# Design review: a minibinder for an alphaproteobacterial 8-oxo-dGTP diphosphatase

The binder covers a largely hydrophobic stretch of β-sheet, bordered by helices, on an 8-oxo-dGTP diphosphatase from Alphaproteobacteria. Leucines, prolines and a phenylalanine make up much of this surface, alongside histidines and small polar residues.

Target sequence: MNIKSSLLLVVACVLVDQDNHVLLTERPQGKSLAGLWEFPGGKVEQGETPEASLVRELEEELGIFVQQNDLLPLTFASHGYETFHLLMPLYLCSHYKGVAQGREGQNLKWVFVGDLDKYPMPDADKPLVKILKNILL

Starting binder, 67 residues: DDDVSEDADGSETIRVTVNGVTLTARIKANRPNSDEYSLSEKRPPLATWAELVRRLYERALEWLRRQ

Structure prediction before any mutation:
């Protein structure tokens, strides 16, 4: 029997185009976190695989359609908090249908991978940028 | 072909190898702020990288669930 610790699973996606631009989303203006850009994603719900959760989140947030087999594991973030541990797998996806739209009011920007350092991102996302550059460039 | 060891500070070092390429991560269950990751090589083929990450993630998840 181990010390009780809740494990929080969050998924995120690097949607990449033919020119190595990736999609970032920004929270709507007027929020305390306005100006931070992040990879799209969300919580894994009970009974979902990470891949199934990401397919659902991409449709809900962006209106795009992705097959689970087109989600390629890229890296993950792992971070311990006082009462839970965050584990966030990040997937690469270059095959999807539809045109991304900010269905939840977020701003969207396609950013060249090499320029990701120019965009303010959450601290958890920053190490992922380094890994992404090493893989794609 | 994984190598997993627990460090004195309660962290876990996980090594996975695919096609001669090794990915190593150090995961800490109870410390804020970060885990450390390293590669034996900087630019493996993307499919090799993805398989390394998949295996590493699964080992990390197994370990965290036991904590």
């Amino acid at each position: 029997m181990n010390i009780k610790s809740s494990l929080l699973l969050v998924v995120a996606c690097v949607l990449v185009d033919q020119d190595n631009h990736v999609l970032l989303t920004e929270r709507p203006q007027g929020k305390s976190l306005a100006g931070l850009w992040e990879f799209p994603g969300g919580k894994v719900e009970q009974g979902e695989t990470p891949e199934a959760s990401l397919v659902r989140e991409l449709e809900e947030e962006l209106g795009i359609f992705v097959q689970q087999n087109d989600l390629l594991p890229l890296t993950f973030a792992s971070h311990g908090y006082e009462t839970f541990h965050l584990l966030m797998p990040l997937y690469l996806c270059s095959h999807y249908k539809g045109v991304a739209q900010g269905r939840e009011g977020q701003n969207l920007k396609w950013v060249f991978v090499g320029d990701l350092d120019k965009y303010p991102m959450p601290d958890a996302d920053k190490p992922l940028v380094k890994i992404l550059k090493n893989i794609l460039l | 072909d994984d190598d997993v060891s627990e460090d004195a500070d309660g962290s876990e070092t996980i090594r996975v190898t695919v096609n001669g390429v090794t990915l190593t991560a150090r995961i800490k269950a109870n410390r804020p702020n970060s885990d450390e990751y390293s590669l034996s090589e900087k630019r493996p083929p993307l499919a090799t990288w993805a398989e390394l990450v998949r295996r590493l993630y699964e080992r990390a998840l197994e370990w965290l669930r036991r904590q």

The binder lays its helix across the sheet, from target Leu72 and Pro73, past Phe76, to Leu87 and Leu7. Its third and fourth strands and the loop between them meet target Phe76, Ser78, His79 and His85. All structures and changes in binding described here are computational predictions, not experimental observations.

Each variant is made from, and compared with, the working design, meaning the best design up to that point.

## 1. Asn33 to Gln

Changing binder Asn33 to Gln leaves predicted binding about the same. The backbone of this loop residue originally hydrogen-bonds to target His79, whereas the longer glutamine only brushes target Ser78, His79 and Gly80. Elsewhere, binder Leu61 picks up target Leu9. The lost bond seems either minor or compensated, and the edit is not kept.

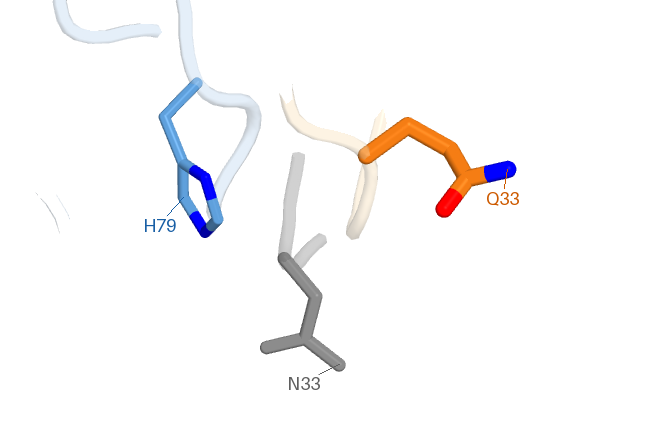
Binder Asn33 to Gln beside target His79, with the old side chain in gray, the new one in orange and the target in blue. These views use one predicted model apiece and draw its polar contacts as dashes; the text goes by what most predictions agree on, which may be fewer bonds.

## 2. Asp35 to Glu, Tyr37 to Ile, Lys42 to Leu

With Asp35 to Glu, Tyr37 to Ile and Lys42 to Leu, predicted binding is essentially unchanged. On the binder's fourth strand, Glu35 still rests against target Ser78 and adds a hydrogen bond to its backbone. Ile37 gives up the tyrosine's packing and hydrogen bond with target Phe76, while loop position 42 has no lasting contact either way. Gains and losses may cancel; the working design stays.

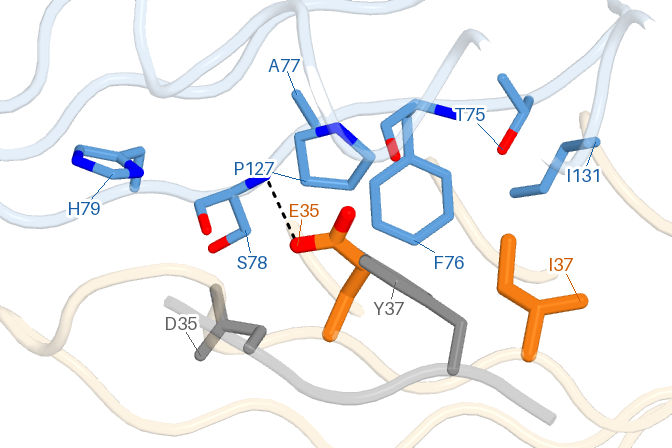
Binder Tyr37 to Ile and Asp35 to Glu, with target Thr75 through His79, Pro127 and Ile131.

## 3. Tyr57 to Asp, Gln67 to Tyr

Predicted binding is far weaker after Tyr57 to Asp and Gln67 to Tyr. In the working design, Tyr57 extends from the helix onto target Phe76, Leu87 and Pro89, while the terminal Gln67 just grazes target Asn2 and Ile3. The variant cannot be placed reliably on the target. A short, charged aspartate facing a hydrophobic patch is the likelier cause, though the edits are not separated.

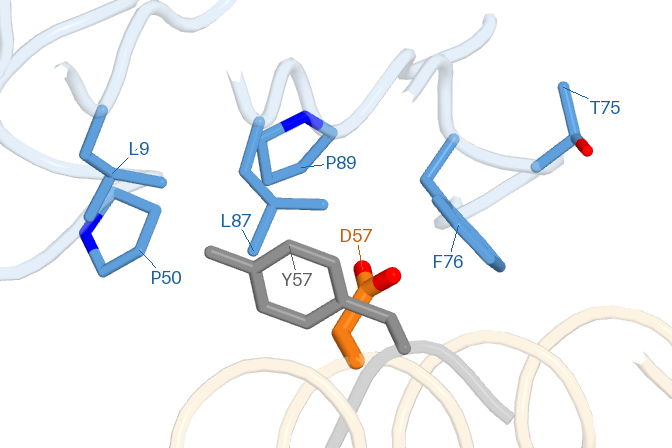
Binder Tyr57 to Asp among target residues including Phe76, Leu87 and Pro89.

## 4. Tyr57 to Lys

Tyr57 to Lys, on its own, makes predicted binding much weaker. No dependable bound arrangement emerges, so the lysine's contacts are unknown. Its flexible, charged side chain is presumably a poor substitute for a broad ring against target Phe76, Leu87 and Pro89. Tyrosine remains.

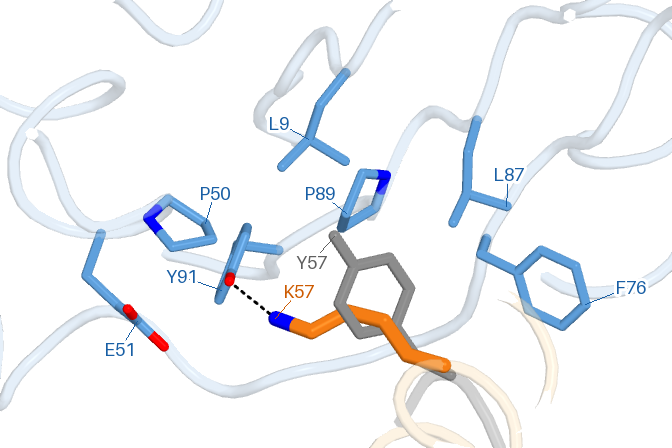
Binder Tyr57 to Lys, with target residues including Glu51, Phe76, Leu87 and Pro89.

## 5. Leu56 to Glu

The single edit Leu56 to Glu gives far weaker predicted binding. This helix leucine normally sits against target Phe76, and with glutamate the binder's position becomes uncertain. Burying a carboxylate beside a phenyl ring would strip it of water with little in return, which plausibly explains the loss.

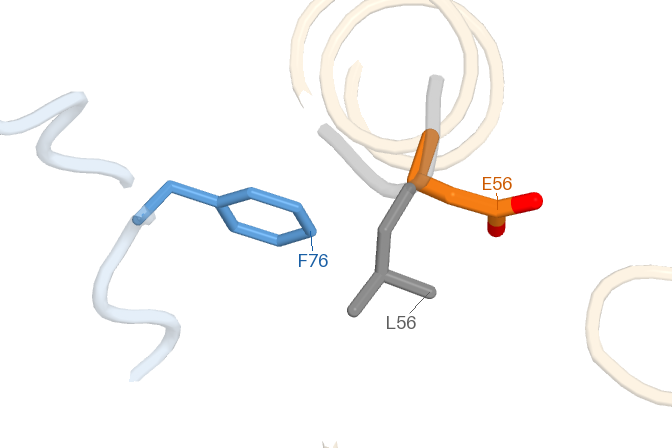
Binder Leu56 to Glu next to target Phe76.

## 6. Tyr57 to Phe, Leu64 to Phe

Pairing Tyr57 to Phe with Leu64 to Phe makes little difference to predicted binding. Phe57 retains target Phe76, Leu87 and Pro89 and also reaches target Leu9. Near the end of the helix, Phe64 covers target Leu7, His85 and Leu87, just as leucine does. This suggests that position 57 depends on its ring more than its hydroxyl, and that position 64 accepts a larger hydrophobic group. Neither edit is carried forward.

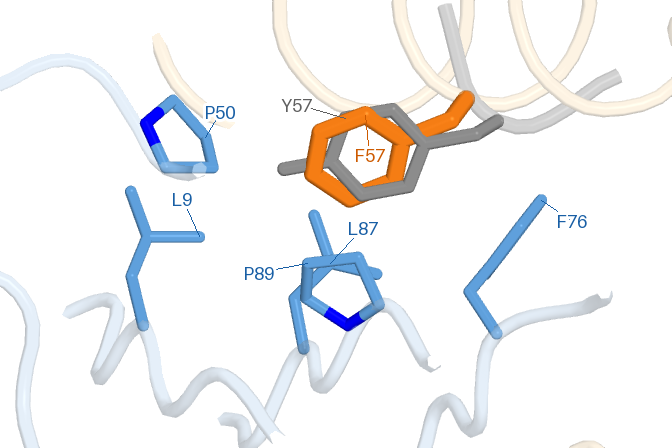
Binder Tyr57 to Phe with target Leu9, Pro50, Phe76, Leu87 and Pro89.

## 7. Arg43 to Val, Ala50 to Leu, Leu61 to Pro

Together, Arg43 to Val, Ala50 to Leu and Leu61 to Pro leave predicted binding much weaker. The modelled complex is too uncertain to interpret, but the old contacts make each edit suspect. Valine cannot reproduce the loop arginine's hydrogen bond to the backbone of target Leu137. Leucine may crowd the spot where Ala50 meets target Leu72 and Pro73. Proline replaces a side chain lying on target Leu87 and is likely to distort the helix.

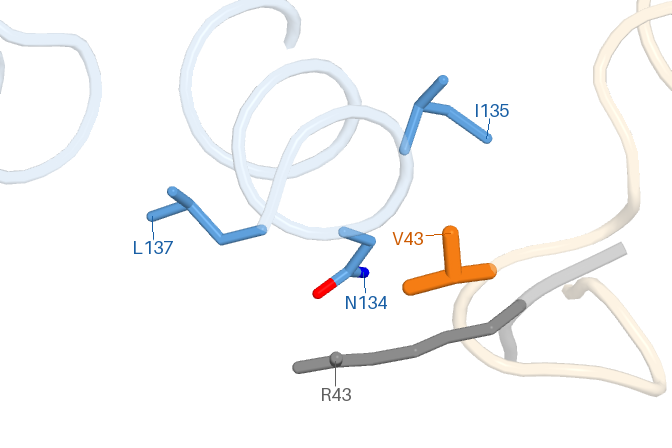
Binder Arg43 to Val, laid onto the earlier design's pose, near target Asn134, Ile135 and Leu137.

## 8. Asn33 to His, Lys42 to Tyr

Predicted binding holds roughly steady with Asn33 to His and Lys42 to Tyr. Position 33 trades its backbone hydrogen bond to target His79 for one with the backbone of target Gly80, and position 42 remains unengaged. Binder Ser34 and Asp35 gain bonds to target His79 and Ser78, respectively. The loop apparently has several comparable ways to sit here, and the starting sequence remains the working design.

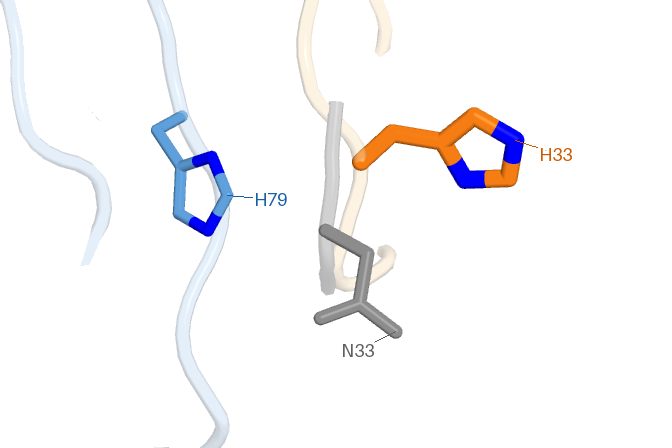
Binder Asn33 to His beside target His79.

## 9. Tyr37 to Phe, Arg43 to Ala, Tyr57 to His

The variant carrying Tyr37 to Phe, Arg43 to Ala and Tyr57 to His shows far weaker predicted binding. It has no trustworthy placement on the target. The first two edits remove groups that hydrogen-bond to the target backbone at Phe76 and Leu137. The third offers a smaller, more polar ring to target Phe76, Leu87 and Pro89. That fits the earlier sensitivity of position 57, although any of the three may contribute.

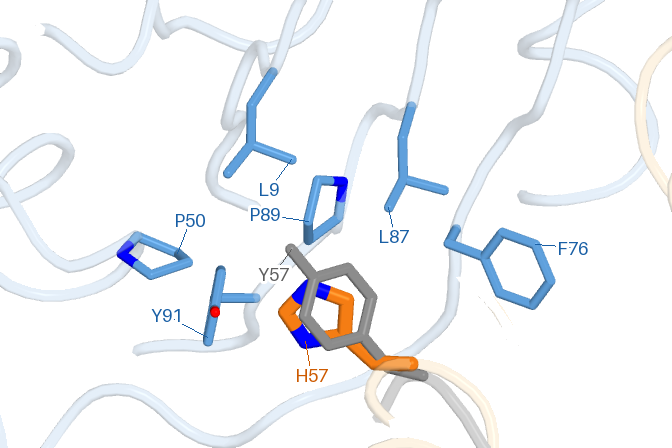
Binder Tyr57 to His amid target residues including Phe76, Leu87, Pro89 and Tyr91.

## 10. Leu61 to Ala

Leu61 to Ala makes predicted binding weaker. The helix leucine lies against target Leu87, whereas alanine only skims target Leu7, and the binder shifts on the surface. A methyl group is probably too short to fill the space between helix and sheet, so leucine stays.

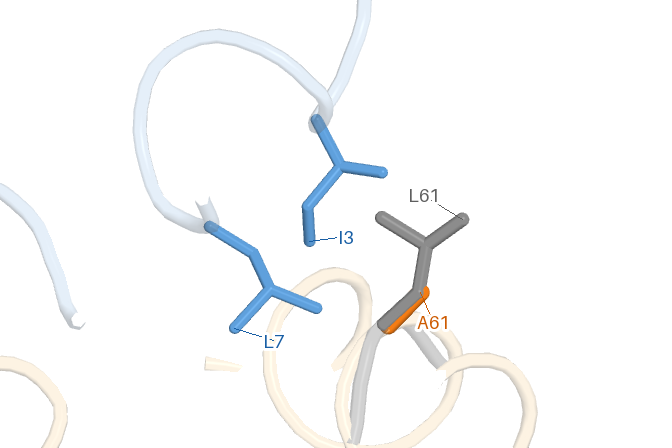
Binder Leu61 to Ala near target Ile3 and Leu7, with the old binder laid onto the new pose.

## 11. Asn30 to Gly, Arg31 to Glu, Asp35 to Val

With Asn30 to Gly, Arg31 to Glu and Asp35 to Val, predicted binding is stronger. Two loop positions that had little or no contact now hydrogen-bond through their backbones, Gly30 to target His85 and Glu31 to the backbone of target Gly80. Val35 keeps the aspartate's contact with target Ser78 and adds Phe76, while binder Tyr37 settles against target Thr75.

Glycine may let the loop turn closer, and valine suits both a strand and an aromatic neighbor, but the credit cannot be divided. All three edits enter the working design.

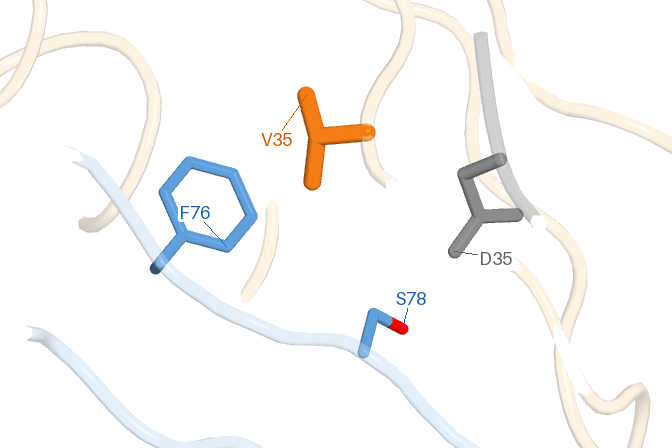
Binder Asp35 to Val with target Phe76 and Ser78, the old binder laid onto the new pose.

## 12. Pro32 to Lys, Val35 to Leu

Pro32 to Lys and Val35 to Leu together yield stronger predicted binding. Lys32 leans on target His79, as proline did. Leu35 holds target Phe76 but leaves Ser78, which binder Ile27 now contacts, and binder Tyr37 loses its packing against target Thr75. These exchanges do not clearly explain the gain; a less constrained loop or a better fit of leucine against the ring could contribute. Both edits are kept.

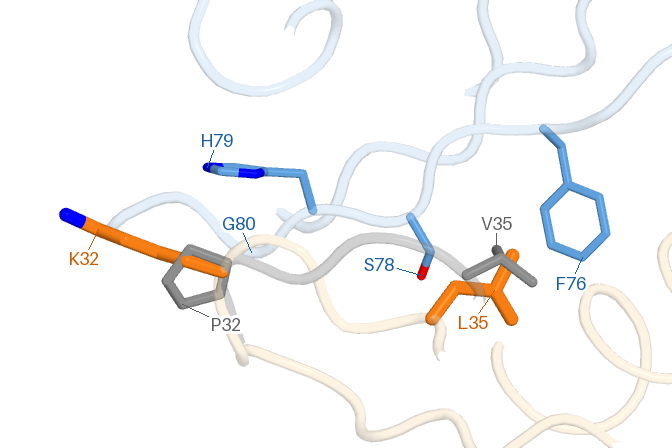
Binder Val35 to Leu and Pro32 to Lys with target Phe76, Ser78, His79 and Gly80.

## 13. Ala29 to Leu, Ala60 to Phe, Leu64 to Tyr

Predicted binding becomes much weaker with Ala29 to Leu, Ala60 to Phe and Leu64 to Tyr. Leu29 makes fuller contact with target His85, and Phe60 still meets target Phe76. Tyr64, however, keeps target Leu7 while exchanging His85 and Leu87 for Lys4, and binder Leu61 loses target Leu9 and Leu87. The added bulk may pry this end of the helix off the sheet. A new salt bridge from binder Arg54 to target Glu51 does not rescue the variant.

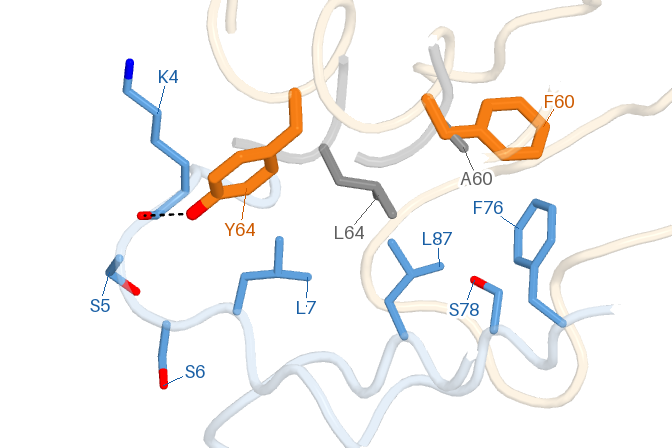
Binder Leu64 to Tyr and Ala60 to Phe, with target residues including Lys4, Leu7, Phe76 and Leu87.

## 14. Ser34 to Met, Leu64 to Ser

Combining Ser34 to Met with Leu64 to Ser results in weaker predicted binding. Met34 preserves the backbone pairing with target Ser78 and lies against Ser78 and His85, but forfeits the serine's other hydrogen bonds. Binder Gly30 and Asn33 also lose backbone bonds, though Lys32 gains one. Ser64 retains only target Leu7, releasing His85 and Leu87. Either the rearranged loop or the reduced hydrophobic cover could be responsible, and neither edit is kept.

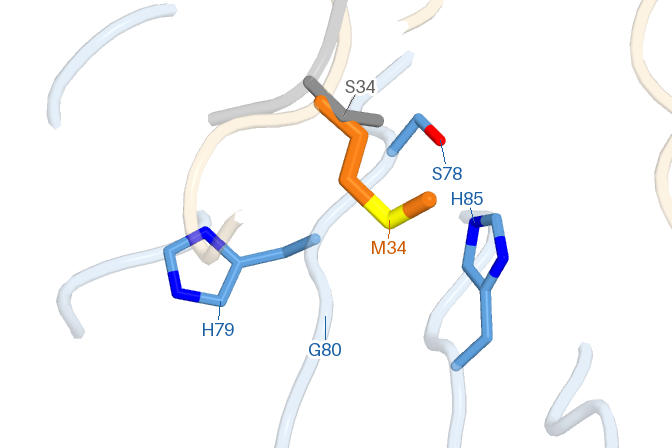
Binder Ser34 to Met with target Ser78, His79, Gly80 and His85.

## 15. Tyr57 to Gln

After Tyr57 to Gln, predicted binding is far weaker. Tyrosine in the working design spans target Pro50, Phe76, Leu87 and Pro89, but glutamine reaches only Phe76 and Pro89. Because glutamine is neutral, charge alone seems unlikely to explain the sensitivity here. A large, mostly nonpolar ring appears to be what matters.

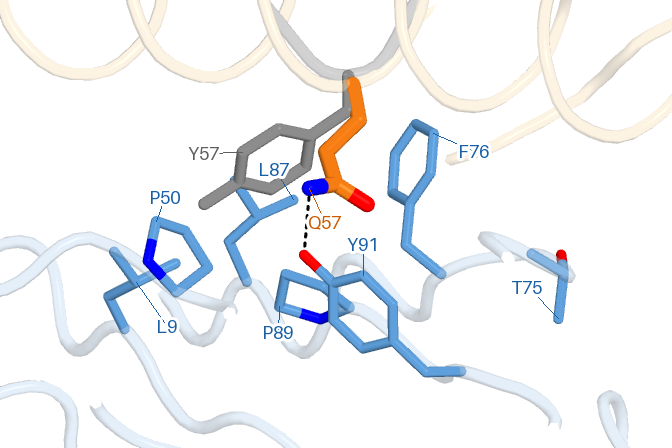
Binder Tyr57 to Gln among target residues including Pro50, Phe76, Leu87 and Pro89.

## 16. Glu12 to Ala

Glu12 to Ala makes predicted binding stronger. The position lies on the binder's second strand, and neither residue has a persistent contact with the target, so the contacts do not explain the result. Ala12 joins the working design.

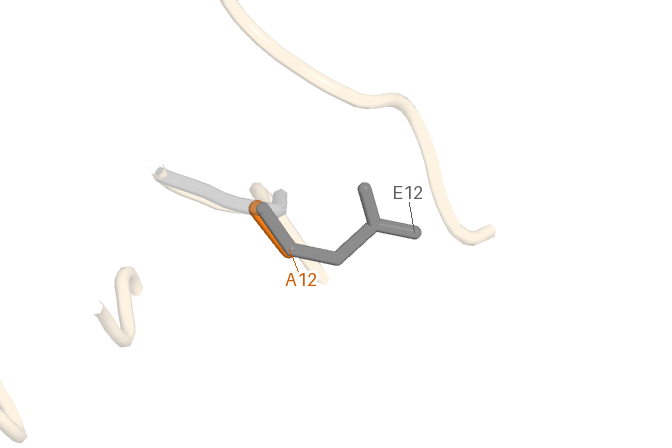
Binder Glu12 to Ala, with no target residue close enough to be drawn.

## 17. Asn33 to Ala, Leu35 to Val, Leu64 to Asp

Asn33 to Ala, Leu35 to Val and Leu64 to Asp leave predicted binding much weaker. Ala33 keeps the backbone bond to target His79 but loses the side-chain bond and the contact with target Pro127. Val35 still touches target Phe76 and adds Ala77, while Asp64 lets go of target His85 and Leu87. The binder shifts, and its Gly30, Ser34 and Tyr37 lose hydrogen bonds.

Valine was already accommodated in variant 11, so a charge at hydrophobic position 64 is the leading suspect, though it is not tested alone. The edits are dropped.

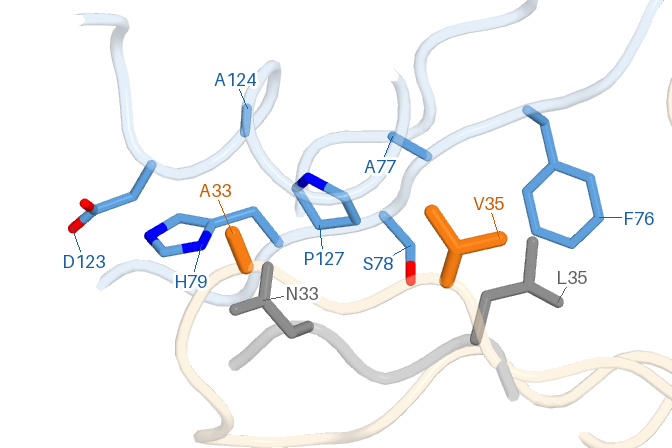
Binder Asn33 to Ala and Leu35 to Val, with target residues including Phe76, Ala77, His79 and Pro127.

## The final design

Variant 16 is the best overall, with far stronger predicted binding than the start and a confidently modelled interface. It carries Glu12 to Ala, Asn30 to Gly, Arg31 to Glu, Pro32 to Lys and Asp35 to Leu, the last by way of valine.

Final sequence: DDDVSEDADGSATIRVTVNGVTLTARIKAGEKNSLEYSLSEKRPPLATWAELVRRLYERALEWLRRQ

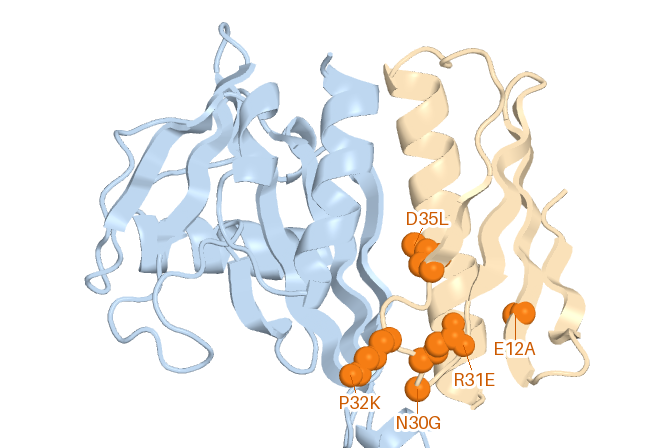
The final complex, with the target in pale blue, the binder in pale orange and side chains that differ from the start as orange spheres.

## What this target wants from a binder

The predictions favor nonpolar cover over target Phe76, Leu87 and Pro89. Binder position 57 does best with tyrosine or phenylalanine, positions 56 and 61 with leucine, and position 64 with leucine or phenylalanine. Leu46, Trp49, Ala50 and Val53 extend the helix's contact over target Leu72 through Thr75, although none is tested individually.

Beside the helix, the favored designs put a hydrophobic residue at binder position 35 against target Phe76, with leucine in the best combination. Their loop hydrogen-bonds to target Ser78, His79, Gly80 and His85, largely through its backbone, helped by the small polar side chains of Asn33 and Ser34. Gly30, Glu31 and Lys32 are supported only as parts of combined edits, and Ala12 is favored for reasons that remain unclear.

The predictions argue against charged or strongly polar residues at binder positions 56, 57 and probably 64, and against shortening Leu61. Combined edits also suggest avoiding proline within the helix and bulky replacements for Ala50 and Ala60, where the helix lies close to the target's sheet.